# Editing a minibinder against a bacterial homeodomain-like domain-containing protein

The target is a homeodomain-like domain-containing protein from bacteria.

Target sequence: MDMSESPDQSFASVVALRRRADQLEIEAVEQALDAGWTWAQIGLALGISGQAAHKRLGPPRARRRGRQADKE

Starting binder: SQSSAKRIIKEAKDLLKFAIKIAKKQKKSGGSELKRELVRIQKIALIIIYILARNGKLSSKRLRSLIKLLYKLAEALAELDDDDDDD

Modelled complex:
Amino acid sequence: MDMSESPDQSFASVVALRRRADQLEIEAVEQALDAGWTWAQIGLALGISGQAAHKRLGPPRARRRGRQADKE
Amino acid sequence: SQSSAKRIIKEAKDLLKFAIKIAKKQKKSGGSELKRELVRIQKIALIIIYILARNGKLSSKRLRSLIKLLYKLAEALAELDDDDDDD
Repeated sequence: MDMSESPDQSFASVVALRRRADQLEIEAVEQALDAGWTWAQIGLALGISGQAAHKRLGPPRARRRGRQADKE
Repeated sequence: SQSSAKRIIKEAKDLLKFAIKIAKKQKKSGGSELKRELVRIQKIALIIIYILARNGKLSSKRLRSLIKLLYKLAEALAELDDDDDDD
């Protein structure tokens, strides 16, 4: 976990990039789900399995996934 | 919504600009974690481009702007790899 405090300025820059990337990733995934993508498709685009994508990015938005996934 | 698409495009552009700045500033000191985050940002931006373009929510002008930023980030990434190998 890279959330530990560090005096290194380059470490702080990577943490800042990660936080902003995390925010944008959530929004990108929401757009993909709204467009009818499966978790398998999202995983492929992110370079991870669909199961891994679902575990990391899915839990707070399970209700939206239900509407999108009904048509499997 | 359309206003969500415009906001997401702006945020993607701002993140790509920030990523390019960090990549150029930190070069050797960034290490593998920096490289991994930059590649991750590329993938996220490509998802956004693909989805919004397919749904008619990404104009040609905005698409070209995003692609230009992605190209600049790829150039910065290539320079990170070259500096780490032998010299």

All structures and effects described here come from computational predictions of the binding interface, not from measurements.

## Mutant 1: L52V

Should the binder carry L52V, its predicted affinity for the target holds steady. Leu52, in the binder's second helix, only grazes target Gln31, and the shorter valine has no lasting contact. Binder Ile51 also comes away from target Ala35. Both contacts appear dispensable, and the starting design remains the baseline.

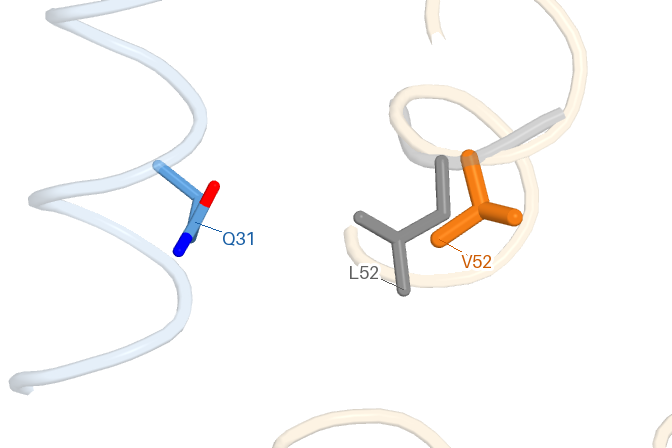
L52V near target Gln31, with the old side chain in gray, the new one in orange and target residues in blue. In every panel, a dashed line is a polar contact in that particular model; the text follows the consensus of the predictions, so the two can differ.

## Mutant 2: I44M

The I44M mutant is classed as affinity-reducing in the prediction. Ile44, in the second helix, rests against target Ala21, Leu24 and Glu25, while methionine keeps only the latter two. Binder Ile41, Lys43 and Ile51 lose their hold on target Ala21, Leu46 and Ala35, respectively, despite new packing elsewhere against target Val14, Leu17 and Leu24. A compact, branched side chain probably seats this helix better than a long, flexible one. Ile44 stays.

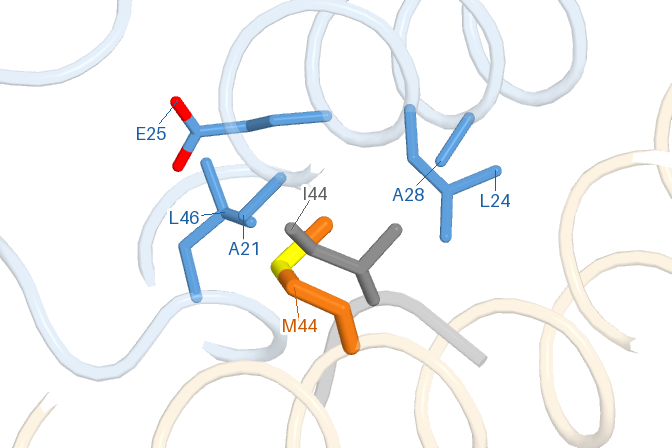
I44M with target Ala21, Leu24, Glu25, Ala28 and Leu46.

## Mutant 3: R7K

With R7K, affinity for the target is expected to stay put. Arg7, in the binder's first helix, forms a salt bridge with target Glu27. Lysine keeps the positive charge but finds no stable partner. The bridge seems to contribute little, as is common for charge pairs exposed to water. The baseline is unchanged.

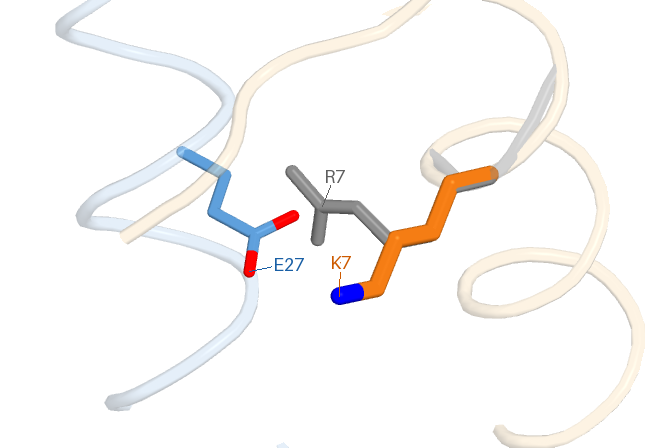
R7K beside target Glu27.

## Mutant 4: S4R

The model suggests that S4R leaves affinity higher than before. Ser4, near the start of the first helix, merely brushes target Gln31. Arginine reaches much farther and forms salt bridges with target Glu27 and Glu30. These acids lie about a helical turn apart, so a long, positively charged side chain can engage both, which plausibly contributes to the gain. S4R enters the baseline.

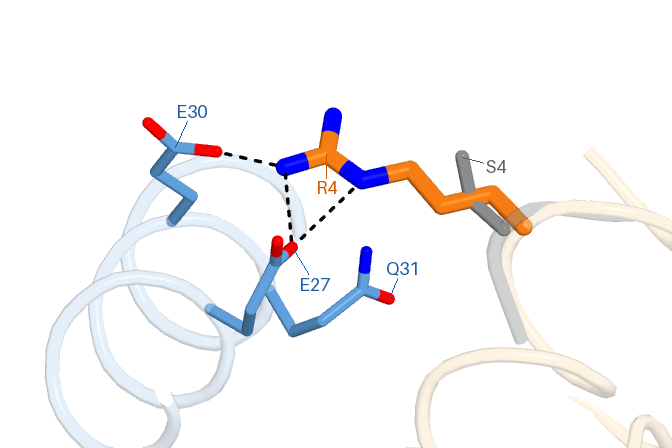
S4R with target Glu27, Glu30 and Gln31.

## Mutant 5: R4H

Should the binder carry R4H, its computed affinity stays level with the new baseline. Histidine, shorter and mostly uncharged, gives up the salt bridges to target Glu27 and Glu30 and only skims target Glu27 and Gln31. The bridges alone therefore cannot readily explain the advantage of arginine over serine. A larger side chain may be part of it, but the contacts do not settle the matter. Arg4 is retained.

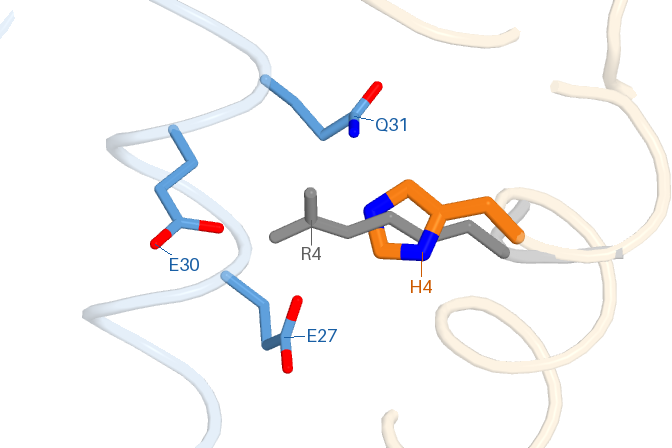
R4H with target Glu27, Glu30 and Gln31.

## Mutant 6: Q26L

The prediction classes Q26L as affinity-neutral. Gln26, at the far end of the first helix, hydrogen-bonds to target Ser13. Leucine cannot make that bond and leans on target Ser10 instead. Either the new packing compensates or the bond is worth little at this edge of the interface. The baseline keeps Gln26.

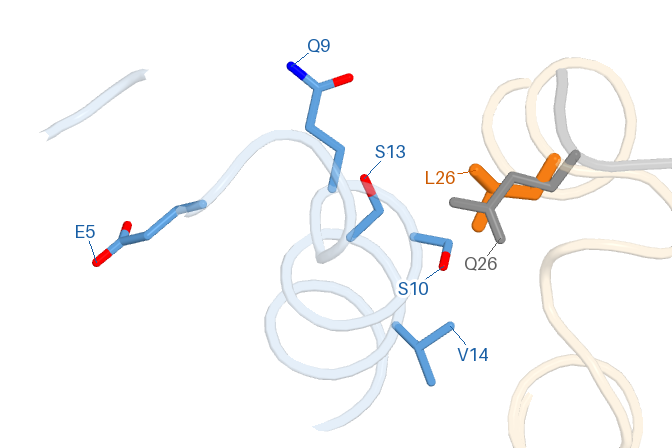
Q26L with target Glu5, Gln9, Ser10, Ser13 and Val14.

## Mutant 7: I22M

In the event of I22M, modelled affinity decreases. Ile22, in the first helix, sits against target Ser13 and Leu17, and methionine meets the same residues, so the contacts do not explain the loss. One possibility is that methionine's flexible chain costs more to hold in place without adding any partner. The edit is dropped.

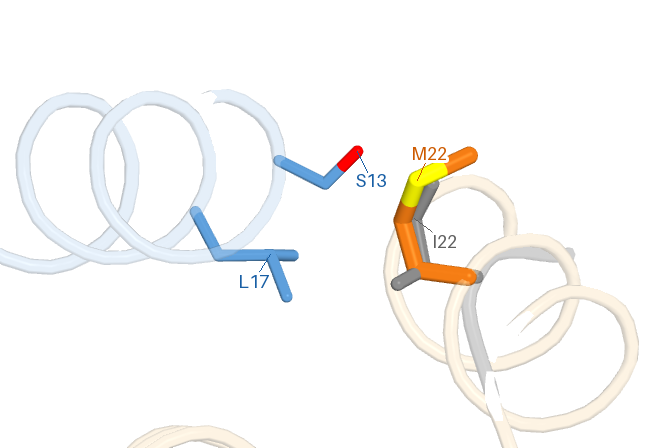
I22M against target Ser13 and Leu17.

## Mutant 8: L34M

According to the model, L34M leaves affinity lower than before. Leu34, early in the second helix, packs against target Val14, and methionine extends this to target Ser10 and Phe11. The surroundings shift as well. The first helix gains contacts with target Val14, Leu17 and Leu24, but binder Phe18 leaves target Ala16 and binder Glu37 stops packing against target Arg18. The longer side chain may unsettle the existing fit, so that touching more residues brings no benefit. Leu34 stays.

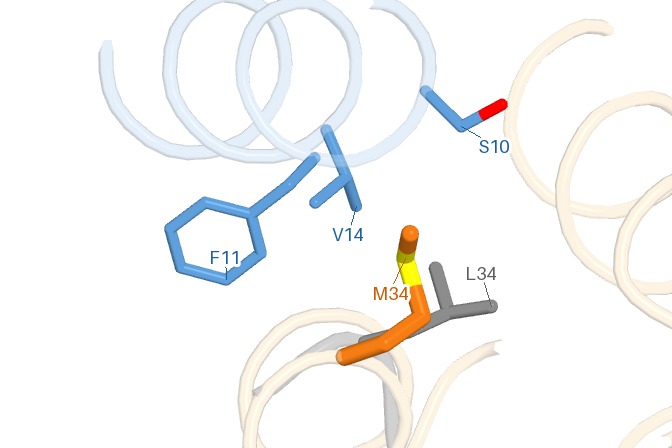
L34M with target Ser10, Phe11 and Val14, the old binder superimposed on the new pose.

## Mutant 9: E11H

Should the binder carry E11H, its affinity is predicted to hold steady. Glu11, in the first helix, lies close to the similarly charged target Glu27. Histidine removes that pairing and settles against target Leu24. Binder Ala12 also reaches Leu24 on the target, and binder Gln26 bonds to the backbone of target Ser10. These changes look favorable, yet the outcome suggests that any repulsion was mild. The baseline keeps Glu11.

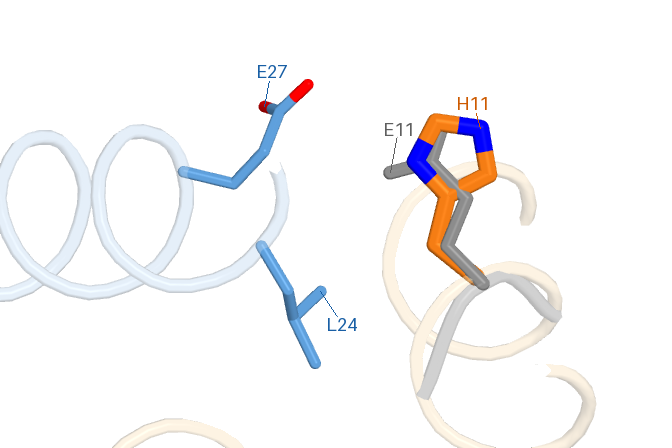
E11H with target Leu24 and Glu27.

## Mutant 10: E37G

E37G falls in the affinity-reducing class of predictions. Glu37, in the second helix, lies along target Arg18, whereas glycine has no side chain and scarcely meets target Val14 or Arg18. Binder Phe18 and Ile41 lose target Ala16 and Ala21, respectively. New packing against target Leu24, Ala28 and Ala45 does not make up the difference, nor does separating binder Arg40 from the like-charged target Arg56. The likely costs are the missing acidic side chain beside the arginine and glycine's tendency to loosen a helix. Glu37 stays.

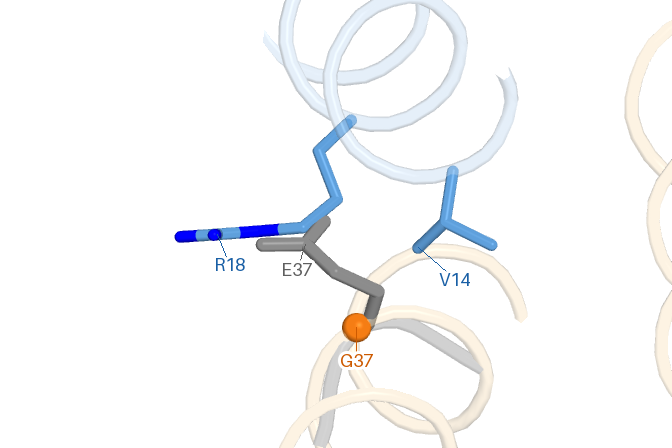
E37G with target Val14 and Arg18, the old binder superimposed on the new pose.

## Mutant 11: L38I

With L38I, predicted affinity stays put. Leu38, in the second helix, has only a glancing contact with target Leu17, and isoleucine has no persistent one. Binder Ala19 picks up target Leu17, and binder Gln26 bonds to the backbone of target Ser10. Position 38 seems peripheral enough to accept either isomer. The baseline stands.

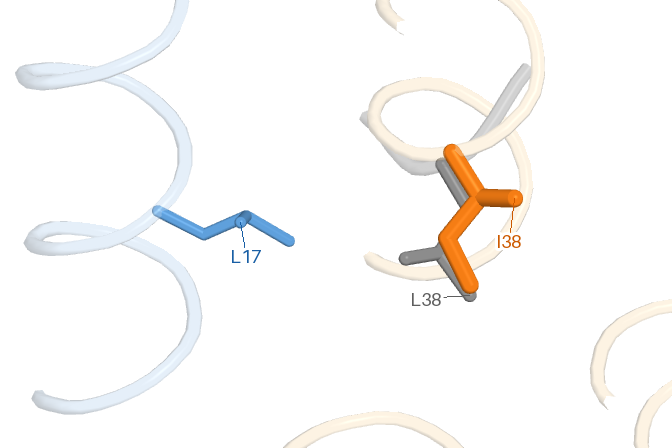
L38I near target Leu17.

## Mutant 12: I41F

The model suggests that I41F lowers affinity. Ile41, in the second helix, nestles against target Leu17 and Ala21, and phenylalanine keeps both partners. However, binder Arg40 loses its salt bridge to target Glu25, and binder Ile44 comes off target Leu24. The first helix gains contacts with target Ser13, Leu17 and Leu24, without rescuing the result. The ring is probably too bulky here and displaces its neighbors. The edit is not kept.

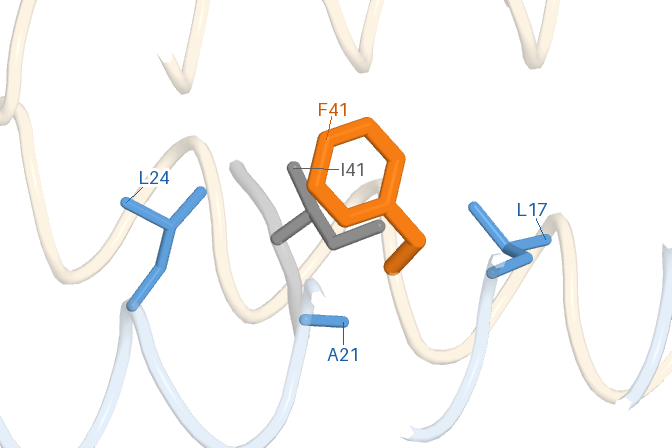
I41F with target Leu17, Ala21 and Leu24.

## Mutant 13: I22V

Should the binder carry I22V, its expected affinity is unchanged. Valine covers target Ser13 and Leu17 just as isoleucine does, despite being a carbon shorter. Set beside I22M, this suggests that the position prefers a compact side chain branched near the backbone, with some latitude in size. Ile22 remains in the baseline.

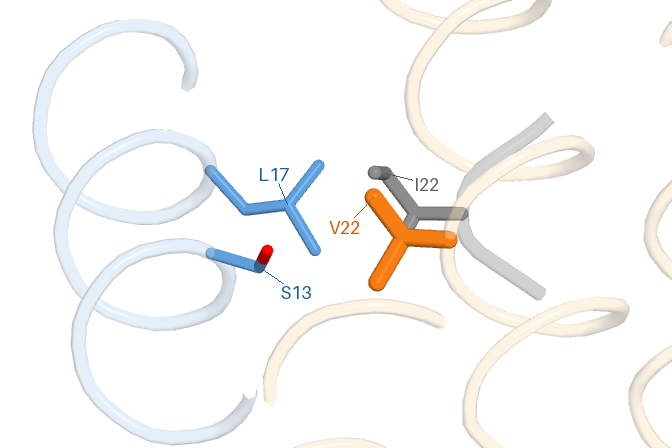
I22V against target Ser13 and Leu17.

## Mutant 14: I51V

The I51V mutant is classed as affinity-enhancing in the prediction. In the baseline, Ile51 of the second helix packs against target Gln31, Ala32 and Trp37. Valine keeps all of these, and neighboring binder Leu52 now rests on target Gln31. The smaller side chain may let this end of the helix settle more comfortably, though the contacts change too little to be sure. I51V joins S4R in the baseline.

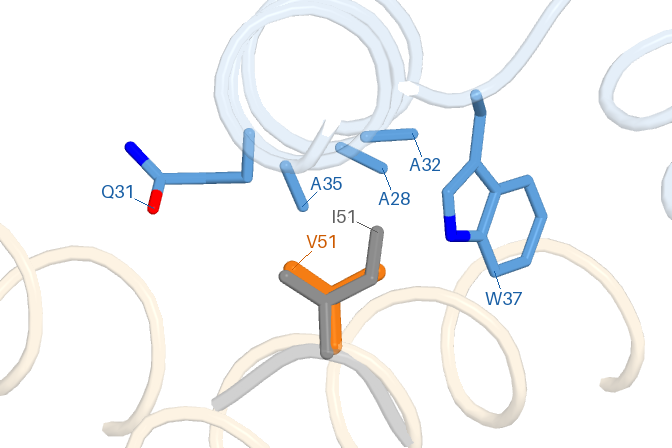
I51V with target Ala28, Gln31, Ala32, Ala35 and Trp37.

## Mutant 15: F18L

In the event of F18L, computed affinity stays about the same. Phe18, in the first helix, spreads across target Ala16, Leu17 and Arg20, while leucine touches only Leu17 of these. The hydrophobic contact with target Leu17 may be the part that matters, with the ring's wider reach adding little. The baseline keeps Phe18.

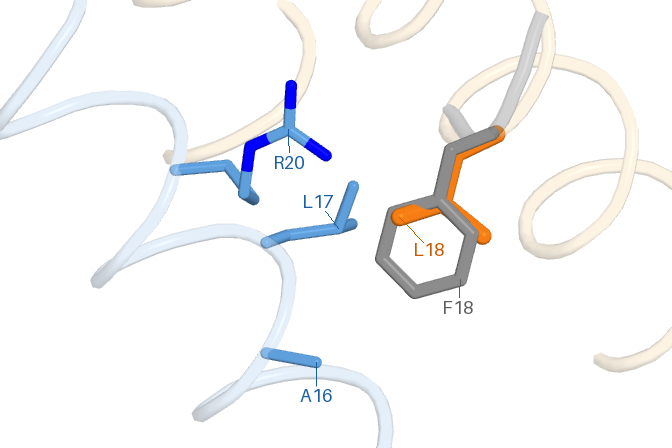
F18L with target Ala16, Leu17 and Arg20.

## Mutant 16: Q26N

The model suggests that Q26N leaves affinity where it was. In this baseline, Gln26 packs against target Ser10 and hydrogen-bonds to its backbone and to target Ser13. The shorter asparagine keeps the packing but loses those bonds, while the backbone of binder Ser29 gains a bond to target Ser10. As with leucine, the hydrogen bonds from position 26 appear replaceable. Gln26 stays.

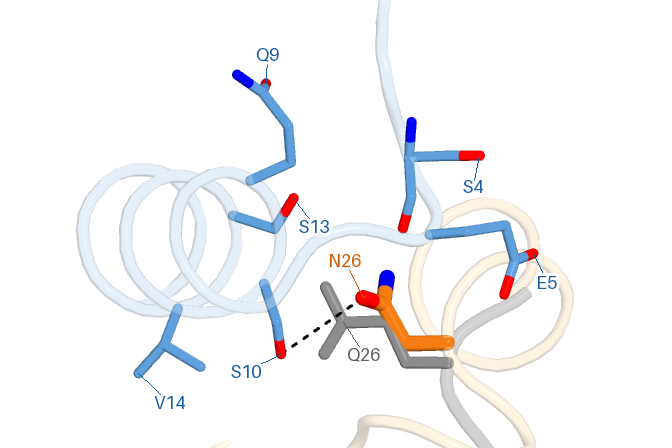
Q26N with target Ser4, Glu5, Gln9, Ser10, Ser13 and Val14.

## The best design

The best design carries S4R/I51V. It is predicted to bind better than the starting binder, and its interface is modelled with confidence.

Final binder: SQSRAKRIIKEAKDLLKFAIKIAKKQKKSGGSELKRELVRIQKIALIIIYVLARNGKLSSKRLRSLIKLLYKLAEALAELDDDDDDD

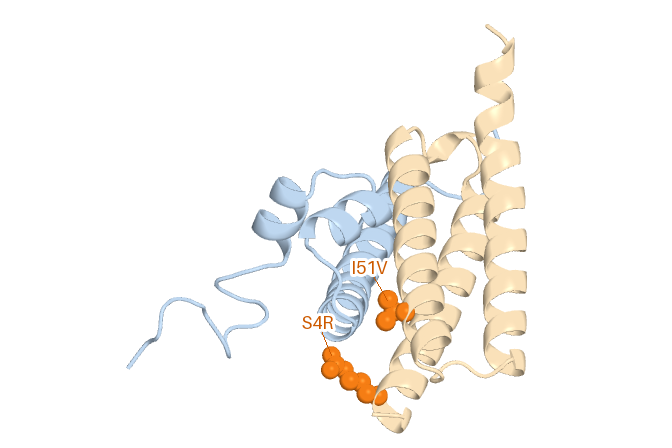
The final complex, with the target in pale blue, the binder in pale orange and the side chains that differ from the start as orange spheres.

## What this target wants from a binder

The predictions favor two helices laying compact hydrophobic side chains along the target's helical surface from Val14 to Ala32, and onto target Trp37, Ala45 and Leu46. On the binder, they favor isoleucine or valine at 22, leucine at 34, isoleucine at 41 and 44, and valine at 51. Position 18 accepts phenylalanine or leucine. Binder Ile8, Leu15, Ile47, Ile48 and Tyr50 complete this face, although no edit tests them.

Charged residues border the packing. The predictions favor arginine over serine at binder position 4, facing target Glu27 and Glu30, with histidine doing about as well as arginine. They also favor keeping binder Glu37 beside target Arg18. Binder Glu33 pairs with the same arginine, and binder Arg40 with target Asp22 and Glu25, but neither is tested. Binder positions 7, 11, 26, 38 and 52 tolerate the substitutions tried.

The edits to avoid, by these predictions, are methionine at 22, 34 or 44, phenylalanine at 41 and glycine at 37. Across the hydrophobic face, a snug fit appears to count for more than extra length or bulk.